The starting design is a 113-residue nanobody that sits against two helical stretches and a neighbouring loop of its target, a DUF2470 domain-containing protein from Actinomycetota. All structures and binding outcomes here are computed rather than measured.

Target: MSNPFAPEVIEAITHHMNTDHIADTLVICQGAGGRPDAEDARMTGFDATGADFAVTAAGVESAVRIAWARPLSERAEVRPEIVRLYKSSVGE

Starting nanobody: DVQLQASGGGSVQAGGSLRLSCVASQNLSRMLVVGWYRQVPGSQRERVALIFKDTPNYAGSVEGRFTISRDNAKNSIYLQMNNLKPEDSAVYYCRASRGRSYWGQGTQVTVSS

Co-folded model of the target and the binder:
């Protein structure tokens, strides 16, 4: 029902991904997001159950949702889940 | 920085075949996505085929006629195009990507009826 993460936490993490981890965000959407055709991607937010992304392919933008492995409630849990999604996407 | 050089285009009659090649200056083995796209003037670029890791994916209009492959030892990406149709006429661009995308300069394919 409610998002356990404060809006400023969501914004800070989203901004960080979209400025410092643009390439990683695209890889996550290509792999875990099931969109290997994606040419660009950004994180748009997240909640207890997953993260939301916008991907672009051939000039068309669409939404992609990727579930966390388990519900999250603490800020400190988010980065490990993002790392897990990245590792699963590169197959390492 | 990675540079891609596409070649193998040309003119053929409908029903014919062509093989496109794309040579990367380095590091093709590190790329997660390799692919071929095509564009006619005035239209958006469209995906023809890609390989994500080891899995190929094709546009419906070319499935069964085109085969994408990669040879990491030669830093090369290939597109075998069989049973060509006039609607396959376009400039073909190769792509390699791991987060960032690198694009070839294009090679023209012209199929006459």
């Amino acid at each position: 029902m409610s998002n356990p993460f404060a809006p400023e936490v969501i914004e800070a993490i989203t901004h960080h991904m979209n400025t410092d981890h643009i390439a990683d965000t695209l890889v996550i959407c290509q792999g875990a997001g099931g969109r290997p055709d994606a040419e660009d991607a950004r994180m748009t937010g997240f909640d207890a159950t997953g993260a939301d992304f916008a991907v672009t392919a051939a000039g068309v933008e669409s939404a992609v949702r990727i579930a966390w492995a388990r519900p999250l409630s603490e800020r400190a849990e988010v980065r490990p889940e993002i790392v897990r999604l990245y590792k699963s996407s590169v197959g390492e | 920085d990675v540079q891609l050089q596409a070649s193998g285009g040309g003119s053929v009659q409908a029903g014919g075949s062509l093989r496109l090649s794309c040579v990367a200056s380095q590091n093709l083995s590190r790329m997660l996505v390799v692919g071929w796209y095509r564009q006619v003037p005035g239209s958006q670029r469209e995906r023809v085929a890609l390989i994500f890791k080891d899995t190929p994916n094709y546009a419906g209009s070319v499935e069964g006629r085109f085969t994408i492959s990669r040879d990491n030892a030669k830093n090369s990406i290939y597109l075998q195009m069989n049973n060509l149709k006039p609607e396959d006429s376009a400039v073909y661009y190769c792509r390699a990507s791991r987060g960032r995308s690198y694009w070839g300069q294009g090679t023209q394919v012209t199929v006459s009826s």

Numbering runs sequentially along each chain, not by an antibody scheme. In CDR1, the binder's L32 rests on target V27 and V90. In CDR2, L50 and F52 cover target Q30, G31, P36 and D37, while K53 hydrogen-bonds to the backbone of S89. In CDR3, R95 bonds to the backbone of target A38, and R98 forms a salt bridge with E92.

Each step mutates the best binder so far, called the reference.

## Step 1: F52→M and R98→Y

F52 lies against target Q30, G31 and P36, and R98 pairs with E92. Versus the reference, this variant is probably the stronger binder, and both mutations carry forward.

M52 covers the same patch, Y98 hydrogen-bonds to target Y86, and the binder's L32 slips off V90. The tyrosine bond may be worth more than a salt bridge competing with water, though either mutation could be responsible.

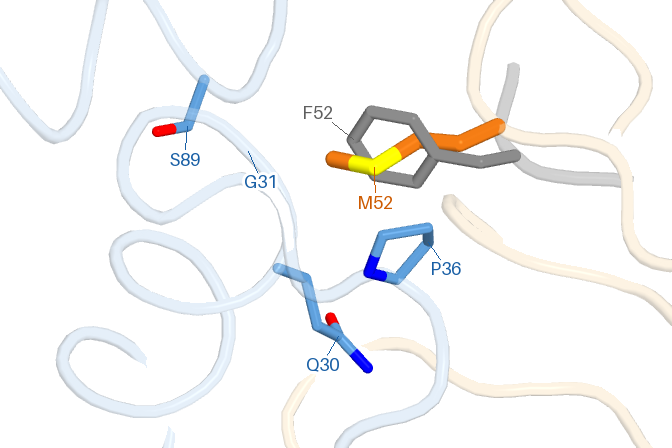
F52→M by target Q30, G31 and P36, with the old side chain gray, the new one orange and the target blue. Only one of the repeated predictions is pictured each time, with dashes for its possible hydrogen bonds; a bond that most other predictions lack is treated as absent in the text.

## Step 2: R95→N and G99→L

R95 bonds to the backbone of target P36 and A38, while G99 grazes A23, L26 and V27. Set against the reference, the variant shows far inferior predicted binding.

It has no reliable placement on the target. Asparagine is probably too short to reach the loop, and leucine may crowd the helix.

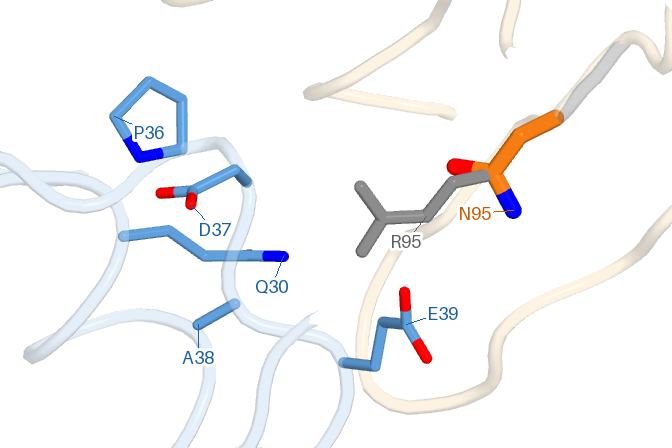
R95→N, overlaid on the reference pose, near target P36 and A38.

## Step 3: L50→I and Y98→H

L50 rests on target P36 and D37, and Y98 bonds to Y86. In the model, this variant behaves as a severely compromised binder.

Its position is uncertain. Isoleucine branches closer to the backbone and may fit the loop poorly, while histidine may fall short of Y86.

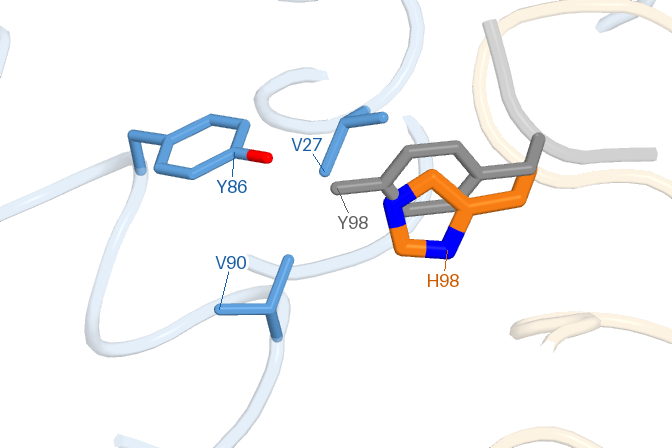
Y98→H beside target V27, Y86 and V90.

## Step 4: L50→Y and K53→E

L50 contacts target P36 and D37, while K53 bonds to the backbone of S88 and S89. On this prediction, the pair would make binding much weaker.

No clear pose emerges. Backbone carbonyls at a helix's end suit a positive hydrogen-bond donor, so glutamate is a likely mismatch. Tyrosine may also be too bulky at 50.

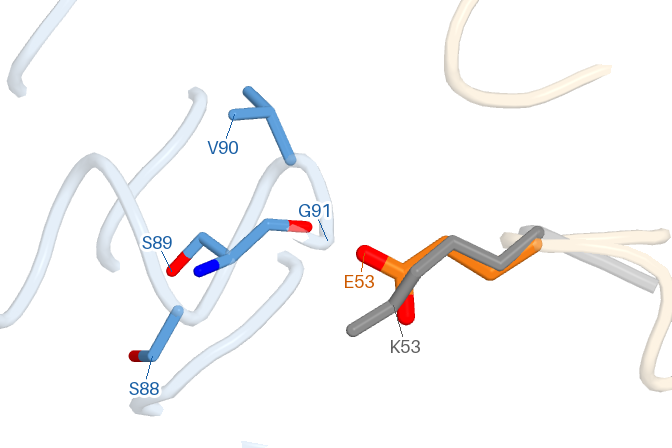
K53→E, overlaid on the reference pose, near target S88 and S89.

## Step 5: K53→R and S101→N

K53 holds the target backbone at S88 and S89, and S101 only brushes E39. This variant is probably a far stronger binder than the reference, and takes its place.

R53 keeps the S89 bond and leans on target G91. N101 lies against E39 and bonds to its backbone, and the binder's V33 now meets Q30. Asparagine's longer reach plausibly adds an anchor, although this step cannot separate the two mutations.

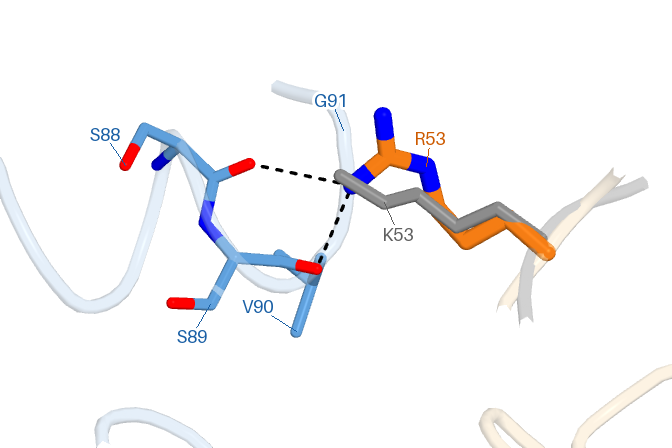
K53→R beside target S88, S89 and G91.

## Step 6: G99→S and R100→N

Both binder residues skim target L26, and G99 also approaches A23 and V27. Compared with the reference, computed binding is far inferior.

The model cannot settle on a placement, and such light contacts explain little. Glycine may allow a CDR3 shape that even serine disturbs.

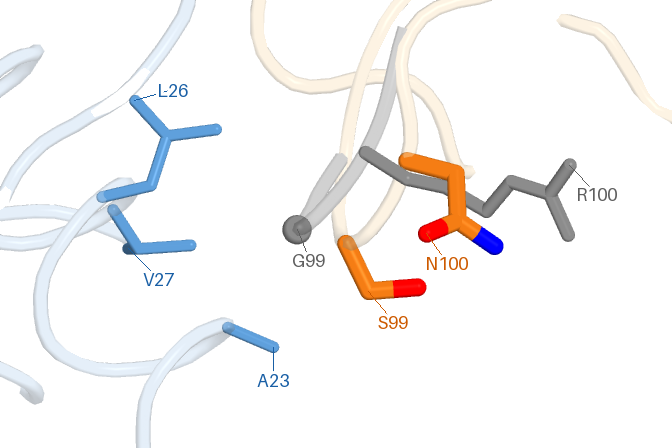
G99→S and R100→N, overlaid on the reference pose, near target A23, L26 and V27.

## Step 7: R95→T and G99→S

R95 grips the target backbone at P36 and A38, and G99 lies close to A23, L26 and V27. The variant is modelled as a badly compromised binder.

Its pose is unresolved. Threonine probably cannot replace arginine's long reach, but G99→S, shared with step 6, could also account for the loss.

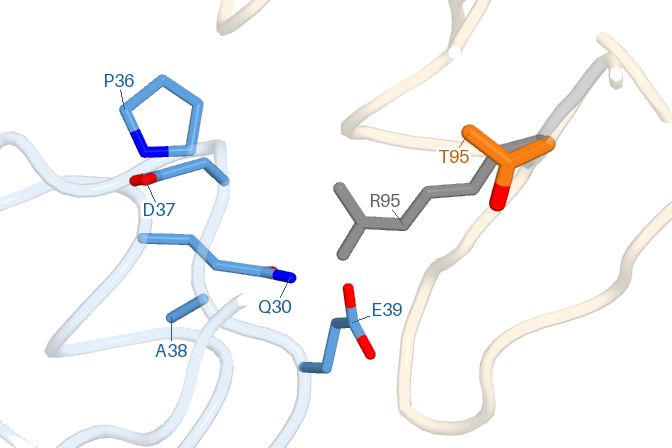
R95→T, overlaid on the reference pose, near target P36 and A38.

## Step 8: M52→F, R53→K and N57→D

M52 touches target Q30 and P36, R53 engages S89 and G91, and N57 has no lasting contact. On this prediction, binding would be about the same, so the reference stays.

F52 adds contact with target G31, while K53 bonds to the S88 and S89 backbone and rests on V90. Both positions seem to tolerate these similar side chains, which hints that N101 mattered more in step 5.

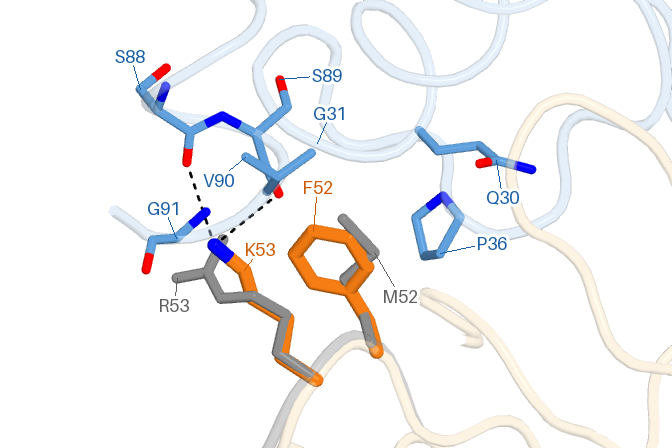
M52→F and R53→K beside target Q30, P36, S88 and S89.

## Step 9: V33→M, M52→F and D54→T

V33 and M52 both sit on target Q30 and P36, while D54 has no consistent partner. Versus the reference, this is probably the stronger binder, and all three mutations are kept.

F52 regains target G31, but M33 touches only lightly and T54 remains unengaged. The binder's L32 and R53 now meet V90, and R95 trades its backbone bond to P36 for one to D37. S97 loses its bond to target Q30, and N101 its packing against E39. The gain may come from this overall reseating, with no single mutation clearly behind it.

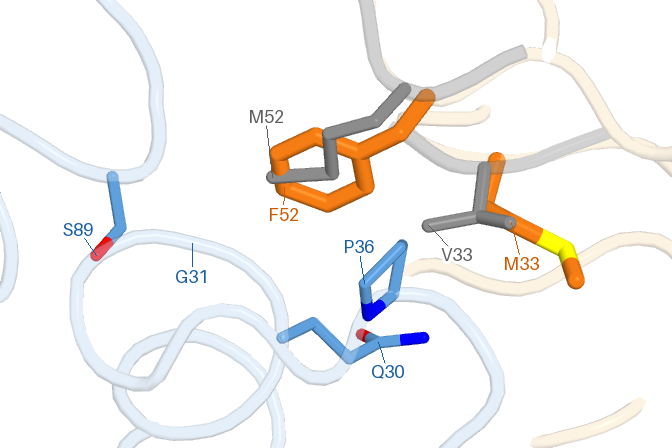
M52→F and V33→M beside target Q30, G31 and P36.

## Step 10: L50→I, G99→I and N101→D

L50 covers target P36 and D37, G99 skims the helix around L26, and N101 bonds to the E39 backbone. Set against the new reference, predicted binding is far inferior.

No dependable pose is found. Aspartate may repel E39 and lacks asparagine's side-chain donor, while either isoleucine could fit badly.

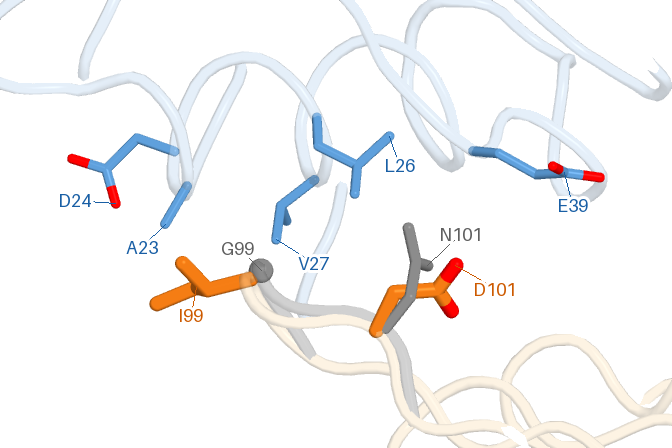
G99→I and N101→D, overlaid on the reference pose, near target A23, L26 and E39.

## Step 11: M33→T, S97→T and Y98→R

M33 brushes target Q30 and P36, and S97 brushes L26 and Q30. Y98 lies on target V27 and bonds to Y86. The modelled variant behaves as a greatly compromised binder.

All three new residues make only glancing contact, and the binder's R53 and R95 lose V90 and D37 respectively. Removing tyrosine's packing and hydrogen bond is a likely contributor.

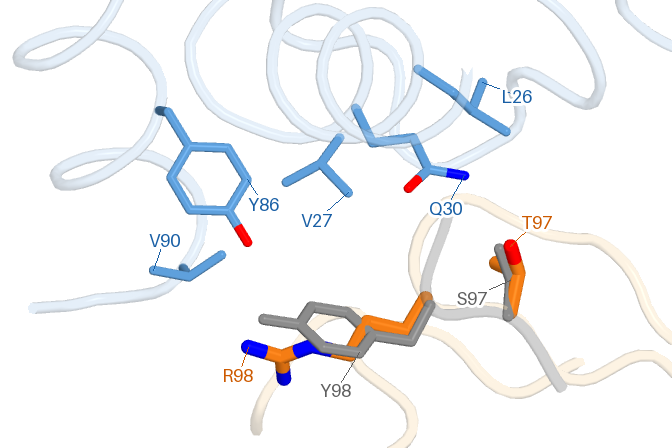
Y98→R and S97→T beside target V27, Q30 and Y86.

## Step 12: F52→I and G99→E

F52 spans target Q30, G31 and P36, and G99 sits by A23, L26 and V27. These mutations are predicted to make binding much weaker.

The binder's placement becomes uncertain. Branched isoleucine may cover the patch less well than phenylalanine or methionine, and glutamate would bring charge to a nonpolar surface.

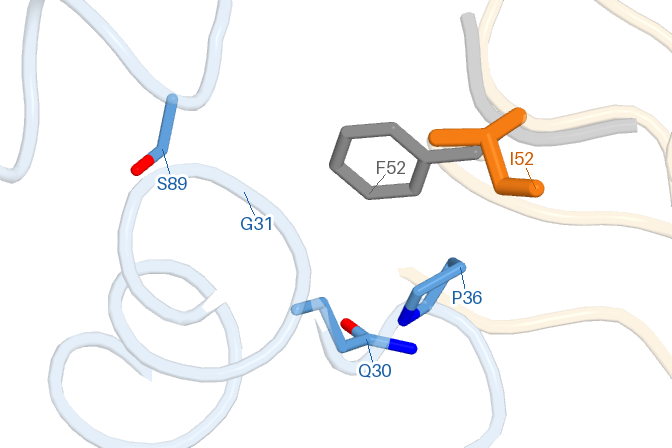
F52→I, overlaid on the reference pose, near target Q30, G31 and P36.

## Step 13: M33→V, R53→K and Y98→R

M33 grazes target Q30 and P36, R53 engages S88 and V90, and Y98 meets V27 and Y86. Versus the reference, the variant is probably the weaker binder.

V33 rests on target P36, K53 bonds to the S89 backbone, and S97 recovers Q30. However, R98 only skims the target, without restoring the E92 salt bridge, and R95 loses D37 and E39. The missing tyrosine is again a plausible cause.

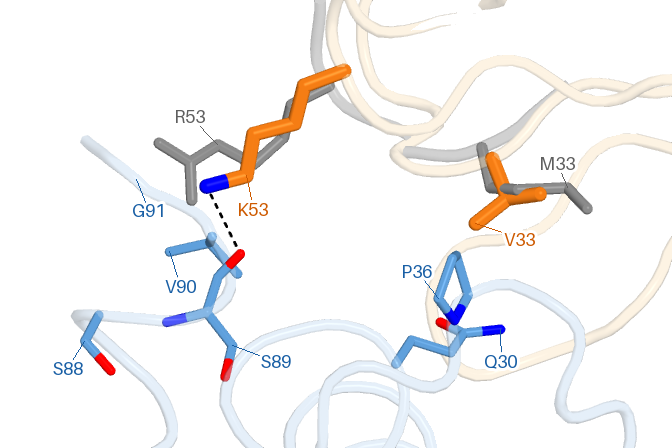
R53→K and M33→V beside target P36, S88 and S89.

## Step 14: R53→E and Y98→W

R53 bonds to the target's S88 backbone and leans on V90, while Y98 bridges V27 and Y86. Next to the reference, computed binding is far inferior.

There is no trustworthy pose. As in step 4, glutamate probably suits the helix end poorly, and tryptophan lacks tyrosine's hydroxyl.

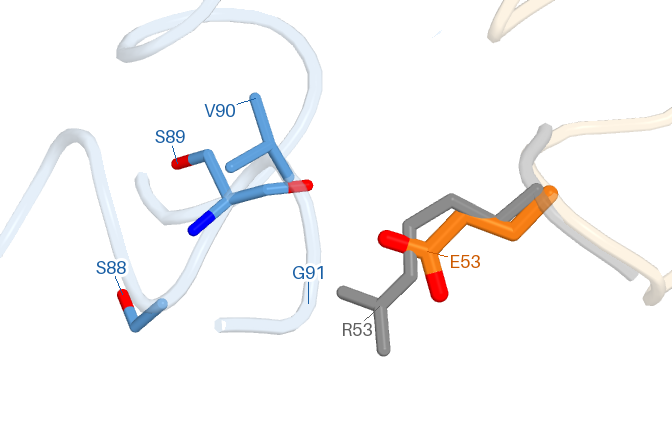
R53→E, overlaid on the reference pose, near target S88 and V90.

## Step 15: R53→K and G99→H

R53 contacts target S88 and V90, and G99 lightly touches A23, L26 and V27. In the model, this variant acts as a severely compromised binder.

The contacts do not explain it well: K53 bonds to the target backbone at S88, S89 and G91, and H99 meets A23 and bonds to Y86. The binder's Y98 does lose V27. Since lysine was tolerated in step 8, histidine disturbing CDR3 is the likelier cause.

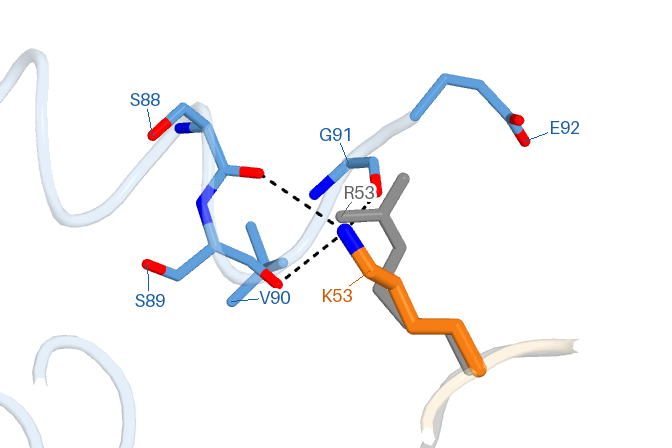
R53→K beside target S88, S89 and G91.

## Step 16: S97→Q and Y98→F

S97 skims target L26 and Q30, while Y98 rests on V27 and bonds to Y86. On this prediction, the pair would make binding far weaker.

Q97 gains a bond to target Q30, but F98 holds no stable contact, and the binder's R95 and W103 lose D37 and E39 respectively. Tyrosine's hydroxyl may be what holds the ring in place, though glutamine could also shift the loop.

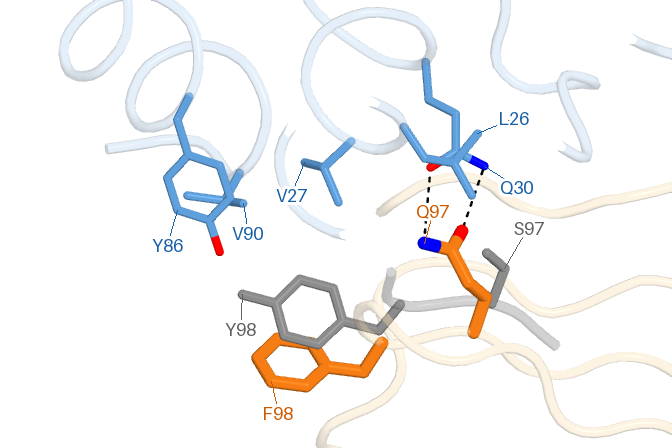
S97→Q and Y98→F beside target V27, Q30 and Y86.

## Step 17: Y98→R and N101→S

Y98 engages target V27 and Y86, and N101 bonds to the E39 backbone. This variant is probably a weaker binder than the reference.

R98 makes only faint contact, and S101 has no steady partner. The loss likely reflects CDR3 loosening at both sites.

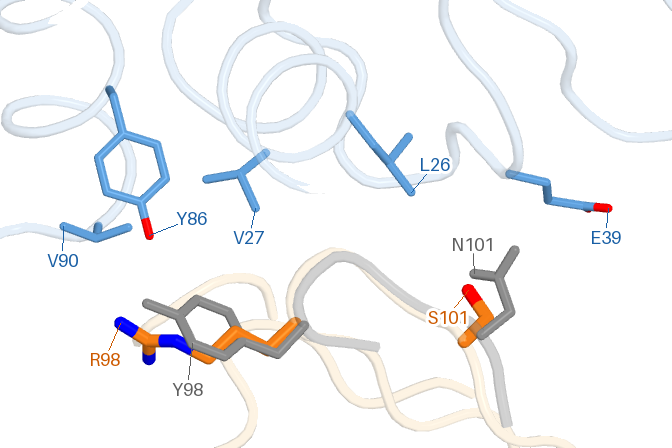
Y98→R and N101→S beside target V27, E39 and Y86.

## Step 18: L50→I and F52→A

L50 and F52 share target P36, with L50 also on D37 and F52 on Q30 and G31. Weighed against the reference, predicted binding is far inferior.

No convincing placement appears. Alanine probably leaves the patch uncovered, and L50→I has accompanied a large loss each time.

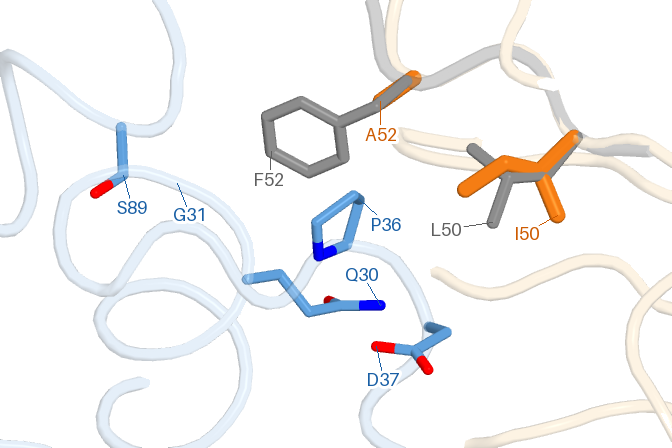
F52→A and L50→I, overlaid on the reference pose, near target Q30, P36 and D37.

## Step 19: R95→V, Y98→R and G99→L

R95 bonds to the backbone of target D37 and A38 and lies along E39. Y98 meets target V27 and Y86, and G99 grazes A23, L26 and V27. The variant is modelled as a heavily compromised binder.

Its pose cannot be pinned down. Valine has no side-chain donor for the loop, which probably compounds the lost tyrosine and the added bulk at 99.

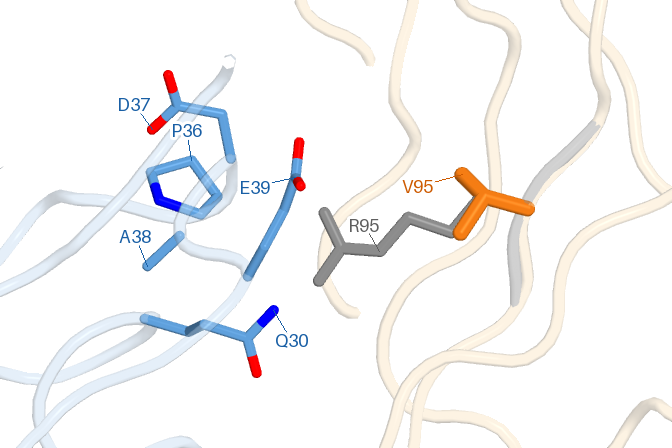
R95→V, overlaid on the reference pose, near target D37, A38 and E39.

## The final design

The best design is the one from step 9: DVQLQASGGGSVQAGGSLRLSCVASQNLSRMLMVGWYRQVPGSQRERVALIFRTTPNYAGSVEGRFTISRDNAKNSIYLQMNNLKPEDSAVYYCRASYGRNYWGQGTQVTVSS

It carries V33→M, K53→R, D54→T, R98→Y and S101→N, with position 52 back at phenylalanine. Its predicted binding is far better than the start's, and its interface is modelled with confidence.

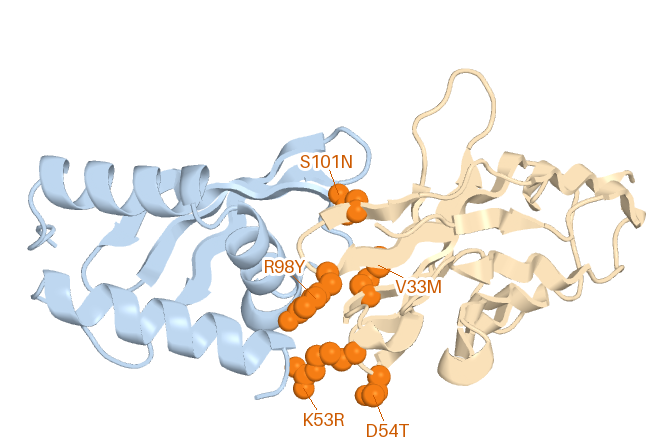
The final complex, with the target pale blue, the binder pale orange and side chains changed from the start as orange spheres.

## What this target wants

The predictions favor hydrogen-bond donors aimed at the target's backbone: R95 for D37 and A38, N101 for E39, and arginine or lysine at 53 for the helix end around S88. The binder's framework also engages E39, through a salt bridge from R45 and packing by W103.

They also favor well-fitted nonpolar contact, with L32 on target V27 and V90, and L50 plus phenylalanine or methionine at 52 around P36. At 98 they prefer tyrosine, which both rests on target V27 and bonds to Y86.

Glycine looks best at 99 despite its faint contacts, since every variant replacing it is predicted to bind far worse. Because mutations always came in groups, individual blame is an inference, but the predictions also argue against acidic residues at 53 or 101, shorter side chains at 95, isoleucine or tyrosine at 50, and isoleucine or alanine at 52.